Client: The target is a concanavalin A-like lectin/glucanases superfamily protein from Paracoccus alcaliphilus.

Target sequence: MPINFTGDASAYPDSAFFPDLPSLDDTIAQIPGLLGAWDARDYSGSGAWAARVGSGTILPAAAGSAPTLASQDGRPVLRFGQTSKAFVNDATGASVPFSGLVFATRAYYADQSVNFQKVFVAGSGEFYFRATMSPPRWQWAGLGSTGQITSTLGDMMGWNTIVFEKQGTAPATLTINGSGPAAIGFADAAMSGEYLVVGDPSNVTSCVQNVSRMIICNTGELSVEHRNAIRAWVNG

Starting minibinder: SYKDQVEEHQRFLALLNFRLSWLAKKLGRLEGSGAPEAEIQETRDKMANTIRLIAATQKKLAVAEALYAEERRRNGQ

Folding the sequences together gives this model.
């Protein structure tokens, strides 16, 4: 059988001529700086939450601050409550230094009663939302600057897919449900991250978030293709 | 609002105090294990910067608290 070398494997299909296409997991695994991609279904209920893709772990700071297995609209989630906090670590449980950050999550937000809800803390930077502000808003507070994106309770509550990105000294950006990336800060210092905490490590109120999926990268040159893959993966 | 500014600075101070504590623990491990001097010095520099940020944030908090207190007095509270 003659082989067609026009560069289009579909022109004369045979299983030997179709290259294996990368799965979404394979695409995620190739993203520079990937620490992990986590699915709530993979959490055992205690100890570390191991990544489905990559080798990172998410470990509660203590037993009393662990998230719990729950269901939201029939979907398995990890429920991080107001006192929940967990460290994002490498495979050995050691903290991972950050030169940038991608923090992406599919989560259900329901608490409208607490003003500050810290989603994560990354070294000296923090990302949170203010549900009781008028108007409500997402906020990023880094070294020397604070940025915000105003919203409504109707948009902020319920299921949301967010992608937070901070690259070098560039402004942090936020993509919400595919809308963005939009600046949520000014150009400022690069991230100085020795640790990343889901929630708040300083014993102030953590965000109540029911997390179905999460992706975290500790560096951050995202192509459009990688950003799209991240959003597709956390929605899956 | 000035109340919101007070709250923001208070939360950032809590974060910075946690960061300083974390870096101090890290420095202790590095010195105890004989880590490279460059890594030890980098950690000391980060601690110094964190201390500077704490001092700056305490000043901002004091200003925000004064403005909030004045706002409350004008509103009879």
């Amino acid at each position: 059988m003659p082989i067609n070398f026009t560069g289009d494997a579909s022109a004369y299909p045979d299983s030997a001529f179709f290259p294996d296409l990368p799965s979404l997991d394979d695409t995620i695994a190739q993203i520079p700086g990937l620490l992990g991609a986590w699915d709530a279904r993979d959490y055992s209920g205690s100890g570390a939450w191991a990544a489905r893709v990559g080798s990172g772990t998410i470990l509660p700071a203590a037993a009393g601050s662990a998230p719990t297995l729950a269901s939201q609209d029939g979907r398995p989630v990890l429920r991080f409550g107001q006192t929940s906090k967990a460290f994002v670590n490498d495979a050995t449980g050691a903290s991972v230094p950050f030169s940038g950050l991608v923090f992406a999550t599919r989560a259900y937000y329901a608490d409208q009663s607490v003003n500050f809800q810290k989603v994560f803390v990354a070294g000296s930077g923090e990302f949170y939302f203010r549900a009781t502000m008028s108007p409500p808003r997402w906020q990023w507070a880094g070294l020397g600057s604070t940025g915000q994106i105003t919203s409504t309770l109707g948009d902020m509550m319920g299921w949301n897919t967010i992608v937070f990105e901070k690259q070098g000294t560039a402004p942090a950006t936020l993509t919400i449900n595919g809308s963005g990336p939009a600046a949520i800060g000014f150009a400022d210092a690069a991230m100085s991250g020795e640790y990343l905490v889901v929630g708040d490590p300083s014993n102030v109120t953590s965000c109540v978030q029911n997390v179905s999926r999460m992706i975290i990268c500790n560096t951050g040159e995202l192509s459009v293709e990688h950003r799209n893959a991240i959003r597709a993966w956390v929605n899956g | 609002s000035y109340k919101d500014q007070v709250e923001e600075h208070q939360r950032f101070l809590a974060l910075l105090n946690f960061r300083l504590s974390w870096l101090a623990k890290k420095l202790g491990r590095l010195e105890g294990s004989g880590a490279p001097e460059a890594e030890i010095q980098e950690t000391r520099d980060k601690m110094a910067n964190t201390i500077r940020l704490i001092a700056a944030t305490q000043k901002k908090l004091a200003v925000a608290e004064a403005l909030y207190a004045e706002e409350r007095r004008r509103n009879g509270q």

Consultant: All structures and binding outcomes here come from computation rather than experiment.

Client: The first variant combines Phe12→Asp, Trp22→Phe and Ala56→Gln. Phe12 grazes the target's Ser124, Glu126, Gly142 and Leu143, Trp22 rests against its Ser95, Glu194 and Tyr195, and Ala56 has no steady contact. Which way is binding pushed?

Consultant: Downward, in the prediction, so the starting design stays. Phe22 trades the target's Ser95 for Phe87, Gln56 finds no partner, and the binder's Asp4 loses its salt bridge to Arg130. Asp12 sits near the target's Glu126, so repulsion may contribute, though no mutation is isolated.

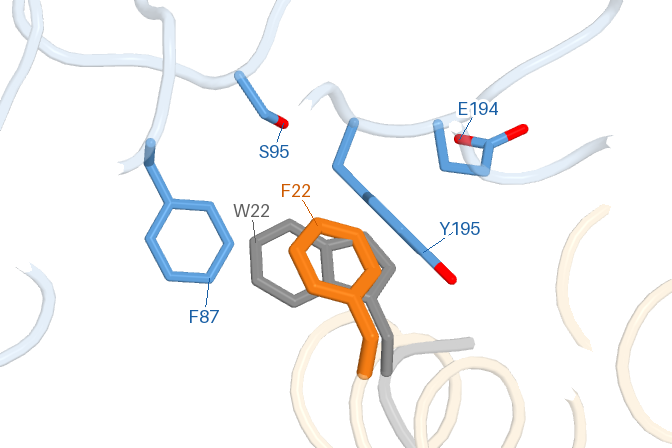
Trp22→Phe beside the target's Phe87, Ser95, Glu194 and Tyr195, with the old side chain gray, the new one orange and target residues blue. These views use one predicted model apiece and draw its polar contacts as dashes; the text goes by what most predictions agree on, which may be fewer bonds.

Client: What consequence do Arg11→Phe, Phe18→Gly and Leu53→Phe have? Arg11 lies against the target's Phe116, Val204 and like-charged Lys118, Phe18 against its Phe87, Tyr195 and Pro201, and Leu53 brushes its Leu143.

Consultant: Predicted binding becomes much weaker, with no reliable placement on the target. Glycine removes a ring from a hydrophobic patch and tends to loosen helices, but either new phenylalanine could also be responsible.

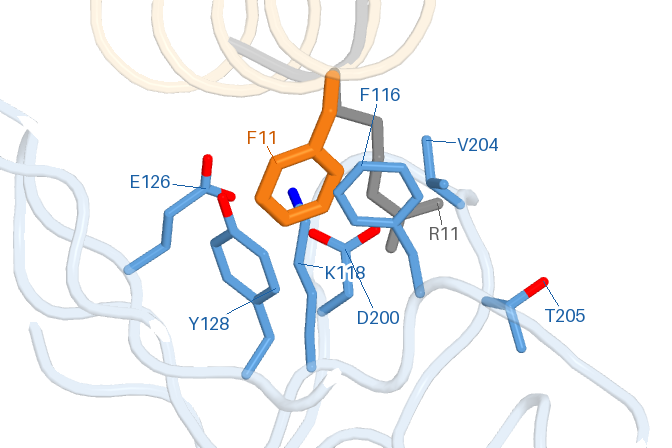
Arg11→Phe overlaid on the earlier pose, near target residues including Phe116, Lys118 and Val204.

Client: How does Phe18→Arg alone, at that same patch, compare with the best design so far?

Consultant: It falls far short in predicted affinity, and its position on the target is uncertain. The target's Phe87, Tyr195 and Pro201 offer ring surfaces, which probably suit a phenyl group better than a flexible, charged side chain.

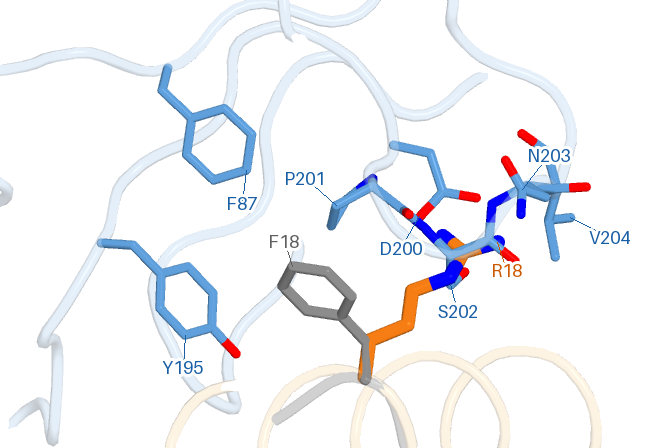
Phe18→Arg overlaid on the earlier pose, near target residues including Phe87, Tyr195 and Pro201.

Client: Ala14, on the first helix, just reaches the target's Ser202 and Val204. In which direction does Ala14→Leu move binding?

Consultant: Sharply downward, as modelled, and no dependable complex emerges. A light contact need not mean spare room: leucine may crowd this target loop and stop the helix from seating.

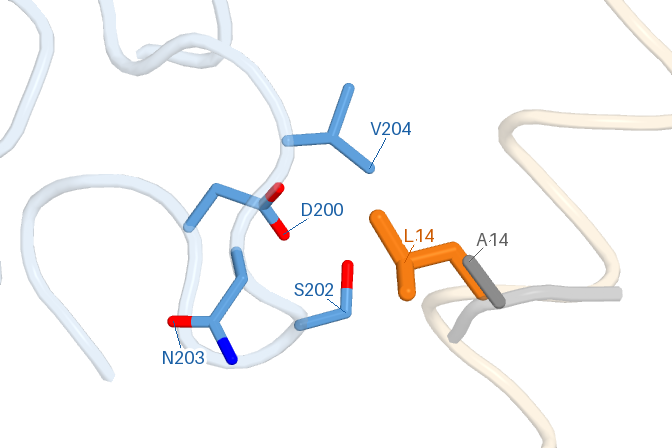
Ala14→Leu overlaid on the earlier pose, beside the target's Asp200, Ser202, Asn203 and Val204.

Client: Leu23 skims the target's Glu194. What does Leu23→Lys do?

Consultant: Binding is expected to become much weaker, and the binder has no convincing pose. Lysine beside glutamate looks attractive, so the contacts don't explain this. Leucine may help support the binder's own fold.

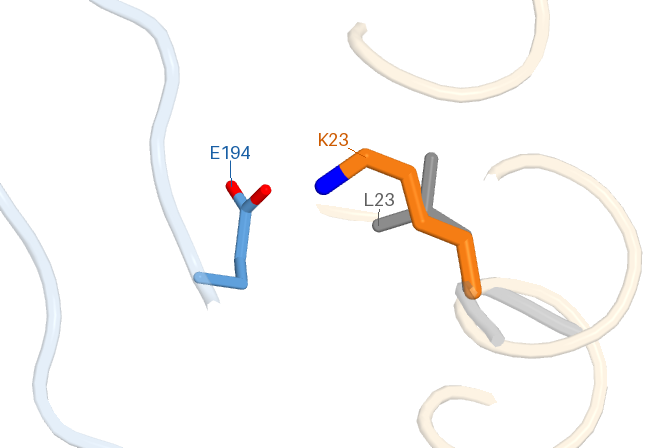
Leu23→Lys overlaid on the earlier pose, beside the target's Glu194.

Client: How does a variant with Asp4→Thr, Glu8→Tyr and Leu23→Ile compare? Both acids form salt bridges with the target's Arg130, while Asp4 also touches its Met133 and Glu8 its Phe116.

Consultant: Its computed affinity falls far below that of the best design so far, with no trustworthy arrangement. Removing Arg130's acidic partners is a plausible cause, although the branched isoleucine at 23 could contribute too.

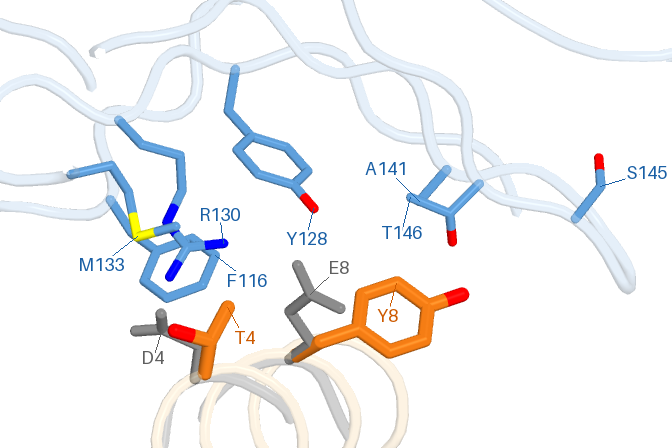
Glu8→Tyr and Asp4→Thr overlaid on the earlier pose, near target residues including Phe116, Arg130 and Met133.

Client: Where does Phe12→Leu send binding? The old ring has only those glancing contacts around the target's Glu126 and Leu143.

Consultant: Strongly upward, by prediction, making this the best design so far. Leu12 itself has no steady target contact, but its neighbors shift. The binder's Arg11 now lies against Glu126 and forms a salt bridge with it. Its Arg19 leaves Ser124 and moves its backbone hydrogen bond from the target's Ser192 to Gly123, and its Leu15 loses Val121. Perhaps removing the bulky ring lets the helix settle better.

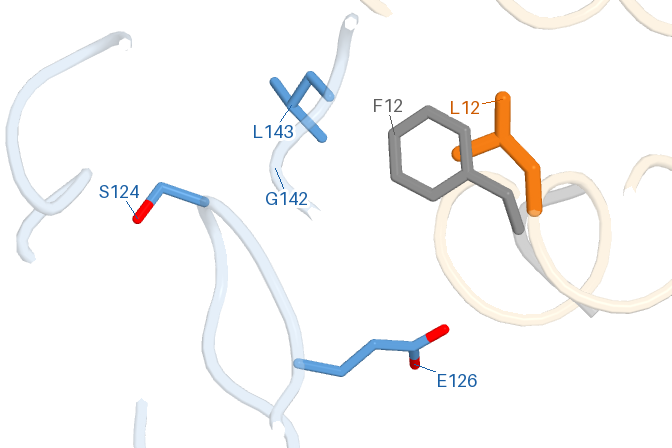
Phe12→Leu near the target's Ser124, Glu126, Gly142 and Leu143.

Client: With Leu12 carried forward, what follows from Glu8→Asp, Leu12→Lys and Leu15→Ala? Glu8 contacts the target's Phe116 and Arg130, Leu12 nothing steadily, and Leu15 its Gly125 and Glu126.

Consultant: Predicted binding is essentially unchanged, so these mutations are not kept. Asp8 lacks the Arg130 salt bridge, while Lys12 hydrogen-bonds to the backbone of the target's Leu143 and Ser145, and Ala15 meets Leu143. The binder's Lys26 also pairs with Glu194, and its Leu53 reaches Gly144. Gains and losses may cancel.

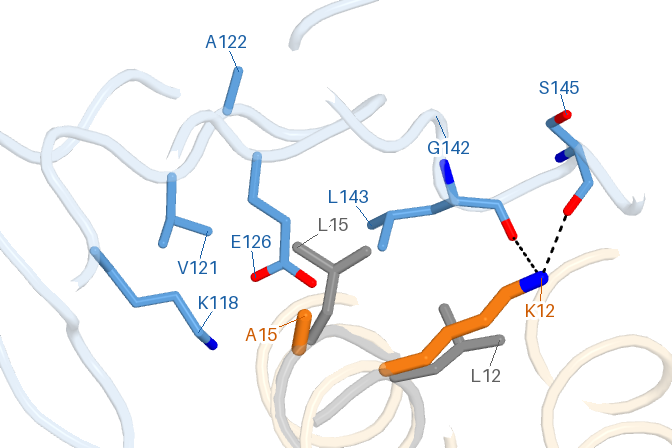
Leu15→Ala and Leu12→Lys near target residues including Glu126, Leu143 and Ser145.

Client: Arg11 now lies along the target's Phe116, Lys118 and Tyr128 and pairs with its Glu126. How does Arg11→Gln measure up?

Consultant: It trails the best design so far by a wide margin in the prediction, with no secure pose. Glutamine gives up both the charge and the broad, flat end of arginine. Either might matter among these aromatic and charged residues.

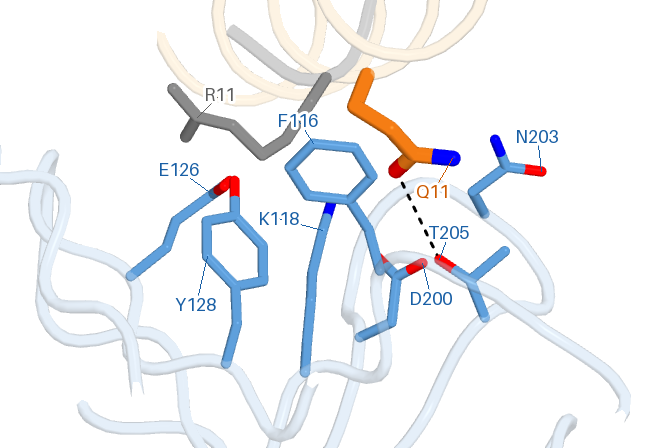
Arg11→Gln near target residues including Phe116, Lys118, Glu126 and Tyr128.

Client: In which direction do Glu8→Arg, Leu15→Tyr and Leu23→Phe push binding? Glu8 pairs with the target's Arg130, Leu15 covers its Gly125 and Glu126, and Leu23 now rests on its Glu194.

Consultant: Steeply downward, as computed, leaving the placement unresolved. Arg8 would face a like charge at Arg130, and the larger rings might crowd their surroundings. Their separate effects are unknown.

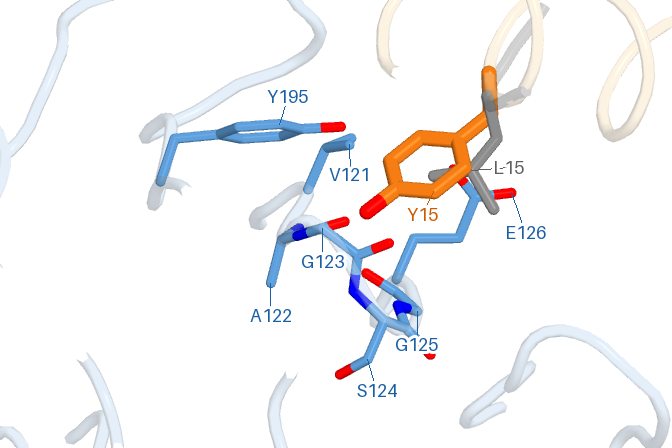
Leu15→Tyr overlaid on the earlier pose, near target residues including Val121, Gly125 and Glu126.

Client: Phe18 still sits against the target's Phe87, Tyr195 and Pro201. What is the effect of Phe18→Tyr?

Consultant: Modelled binding becomes much weaker, and no clear pose is found. Only a hydroxyl is added, which suggests that this patch accommodates a polar ring tip poorly.

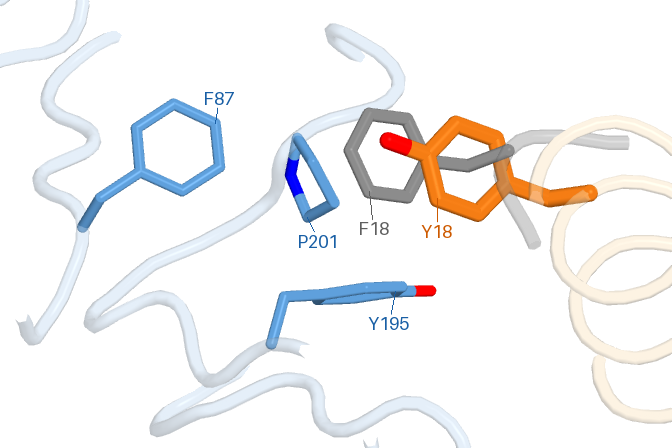
Phe18→Tyr beside the target's Phe87, Tyr195 and Pro201.

Client: How does the combination of Glu8→Asp, Arg11→His and Leu15→Met compare? The old residues contact the target's Phe116 and Arg130, its surface around Lys118 and Glu126, and its Gly125 and Glu126, respectively.

Consultant: It outperforms the best design so far in predicted affinity and takes its place, with all three mutations kept. This time Asp8 holds the Arg130 salt bridge and adds a hydrogen bond to the target's Gln139. His11 lies against Phe116, Lys118 and Thr205 and hydrogen-bonds to Lys118, while Met15 covers the same residues as leucine did. The binder's Glu7 also pairs with Arg130, and its Asp4 gains contact with Met133.

Histidine may suit Lys118 by offering a flat, usually neutral hydrogen-bond acceptor. Evidently position 11 can do without the Glu126 salt bridge here, though no single mutation can take the credit.

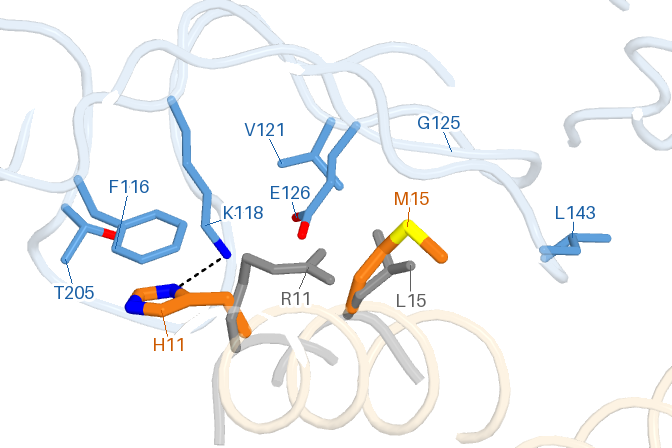
Arg11→His and Leu15→Met near target residues including Phe116, Lys118, Gly125, Glu126 and Thr205.

Client: Thr57, on the second helix, has no steady target contact. Which way does Thr57→Ile shift binding?

Consultant: Nowhere much; predicted binding stays put, and Thr57 remains. Isoleucine finds no lasting contact either, so its extra hydrophobic surface presumably has nothing on the target to cover.

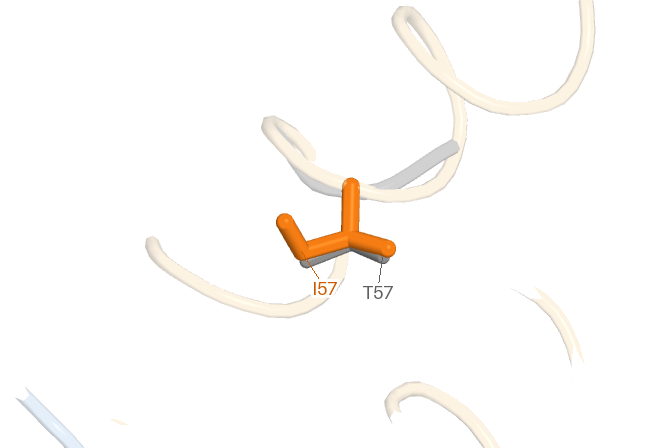
Thr57→Ile, with no target residue close enough to be drawn.

Client: What results from Asp8→Glu, Phe18→Tyr and Trp22→Tyr? Asp8 engages the target's Arg130 and Gln139, Phe18 its Tyr195 and Pro201, and Trp22 its Ser95, Glu194 and Tyr195.

Consultant: Binding is predicted to become weaker, so the variant is set aside. Glu8 keeps the same partners. Tyr18 finds a pose in this setting and also touches the target's Ser202, so the hydroxyl can be accommodated. Tyr22 retains only Tyr195. The smaller ring at 22 may cost useful coverage, but Tyr18 remains a suspect given its earlier result.

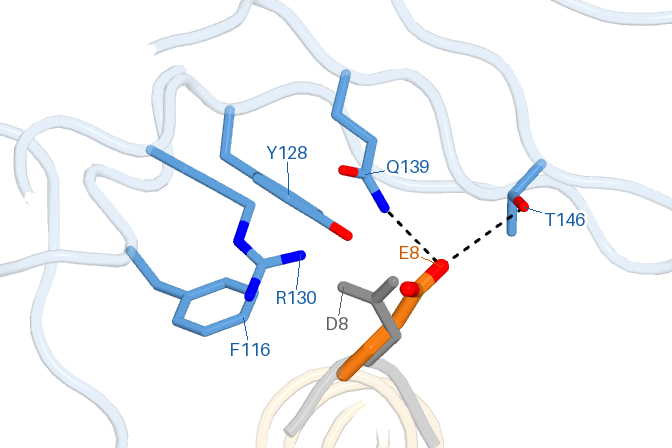
Asp8→Glu near the target's Phe116, Tyr128, Arg130, Gln139 and Thr146.

Client: How does a variant with Glu7→Pro, Phe18→Val and Leu53→Ser fare? Glu7 hydrogen-bonds to the target's Asn115, lies on its Phe116 and pairs with its Arg130. Phe18 contacts Tyr195 and Pro201, and Leu53 now leans on the target's Leu143.

Consultant: It falls well short of the best design so far, with much lower predicted affinity and no credible docking. Proline removes the acid and could disrupt the helix, while valine and serine shrink hydrophobic contacts. Any of these might be enough.

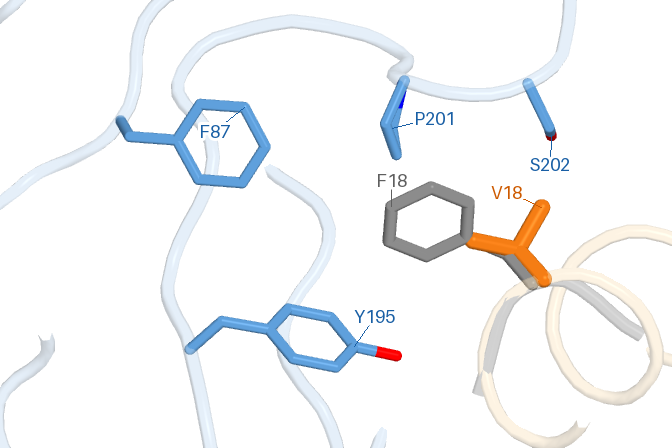
Phe18→Val overlaid on the earlier pose, beside the target's Phe87, Tyr195, Pro201 and Ser202.

Client: Lys26 forms a salt bridge with the target's Glu194. In which direction does Lys26→Ala take binding?

Consultant: Neither way appreciably, according to the prediction, and Lys26 stays. Ala26 makes no steady contact. The lost bridge may be dispensable because the binder's Lys46 also pairs with Glu194.

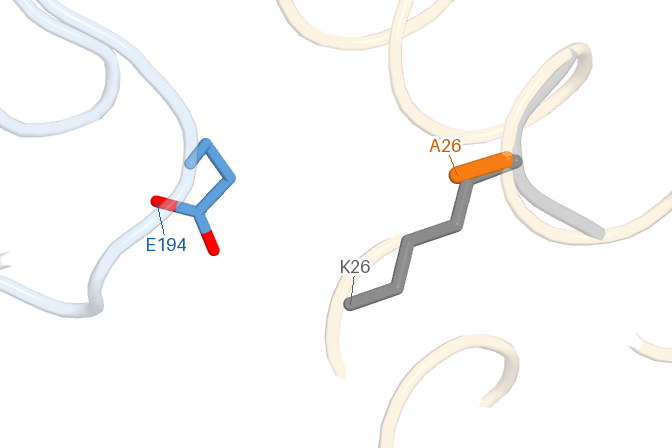
Lys26→Ala beside the target's Glu194.

Client: Which design is best overall?

Consultant: The one carrying Glu8→Asp, Arg11→His, Phe12→Leu and Leu15→Met. Its interface is modelled with confidence, and it is predicted to bind far better than the starting design.

Final sequence: SYKDQVEDHQHLLAMLNFRLSWLAKKLGRLEGSGAPEAEIQETRDKMANTIRLIAATQKKLAVAEALYAEERRRNGQ

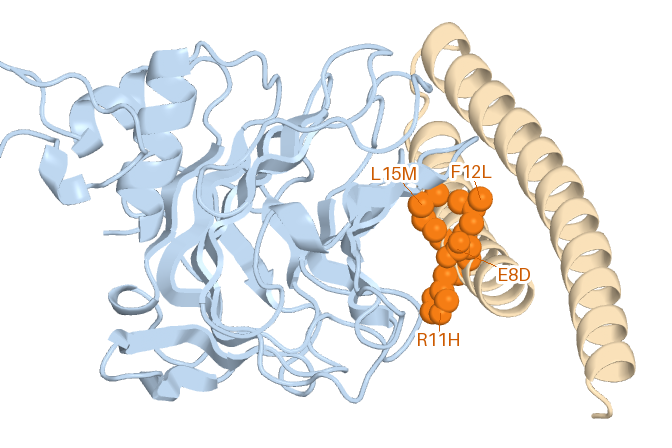
The whole final complex, with the target pale blue, the binder pale orange and the side chains that differ from the start as orange spheres.

Client: What does this target want from a binder?

Consultant: The predictions favor an interface carried mainly by the first helix. At one end, acids at binder positions 4, 7 and 8 gather around the target's Arg130. In the middle, they favor His11 against Phe116 and Lys118, together with a flexible, nonpolar Met15 over Gly125 and Glu126, although these and Asp8 are supported only as a set. The clearest single gain comes from leucine replacing phenylalanine at 12.

Farther along, they favor a small residue at 14, phenylalanine at 18 against the target's Tyr195 and Pro201, and the broad Trp22 over Ser95, Glu194 and Tyr195. The binder's Arg19 bonds to the Gly123 backbone, Leu23 and Lys46 meet Glu194, and Leu53 covers Leu143. Positions 26 and 57 appear more forgiving.

The predictions argue against bulk at 14, glutamine at 11, lysine at 23 and every replacement tried at 18. With less certainty, because other mutations come along, they also discourage removing the acids facing Arg130, placing an acid at 12 near Glu126, or shrinking the ring at 22.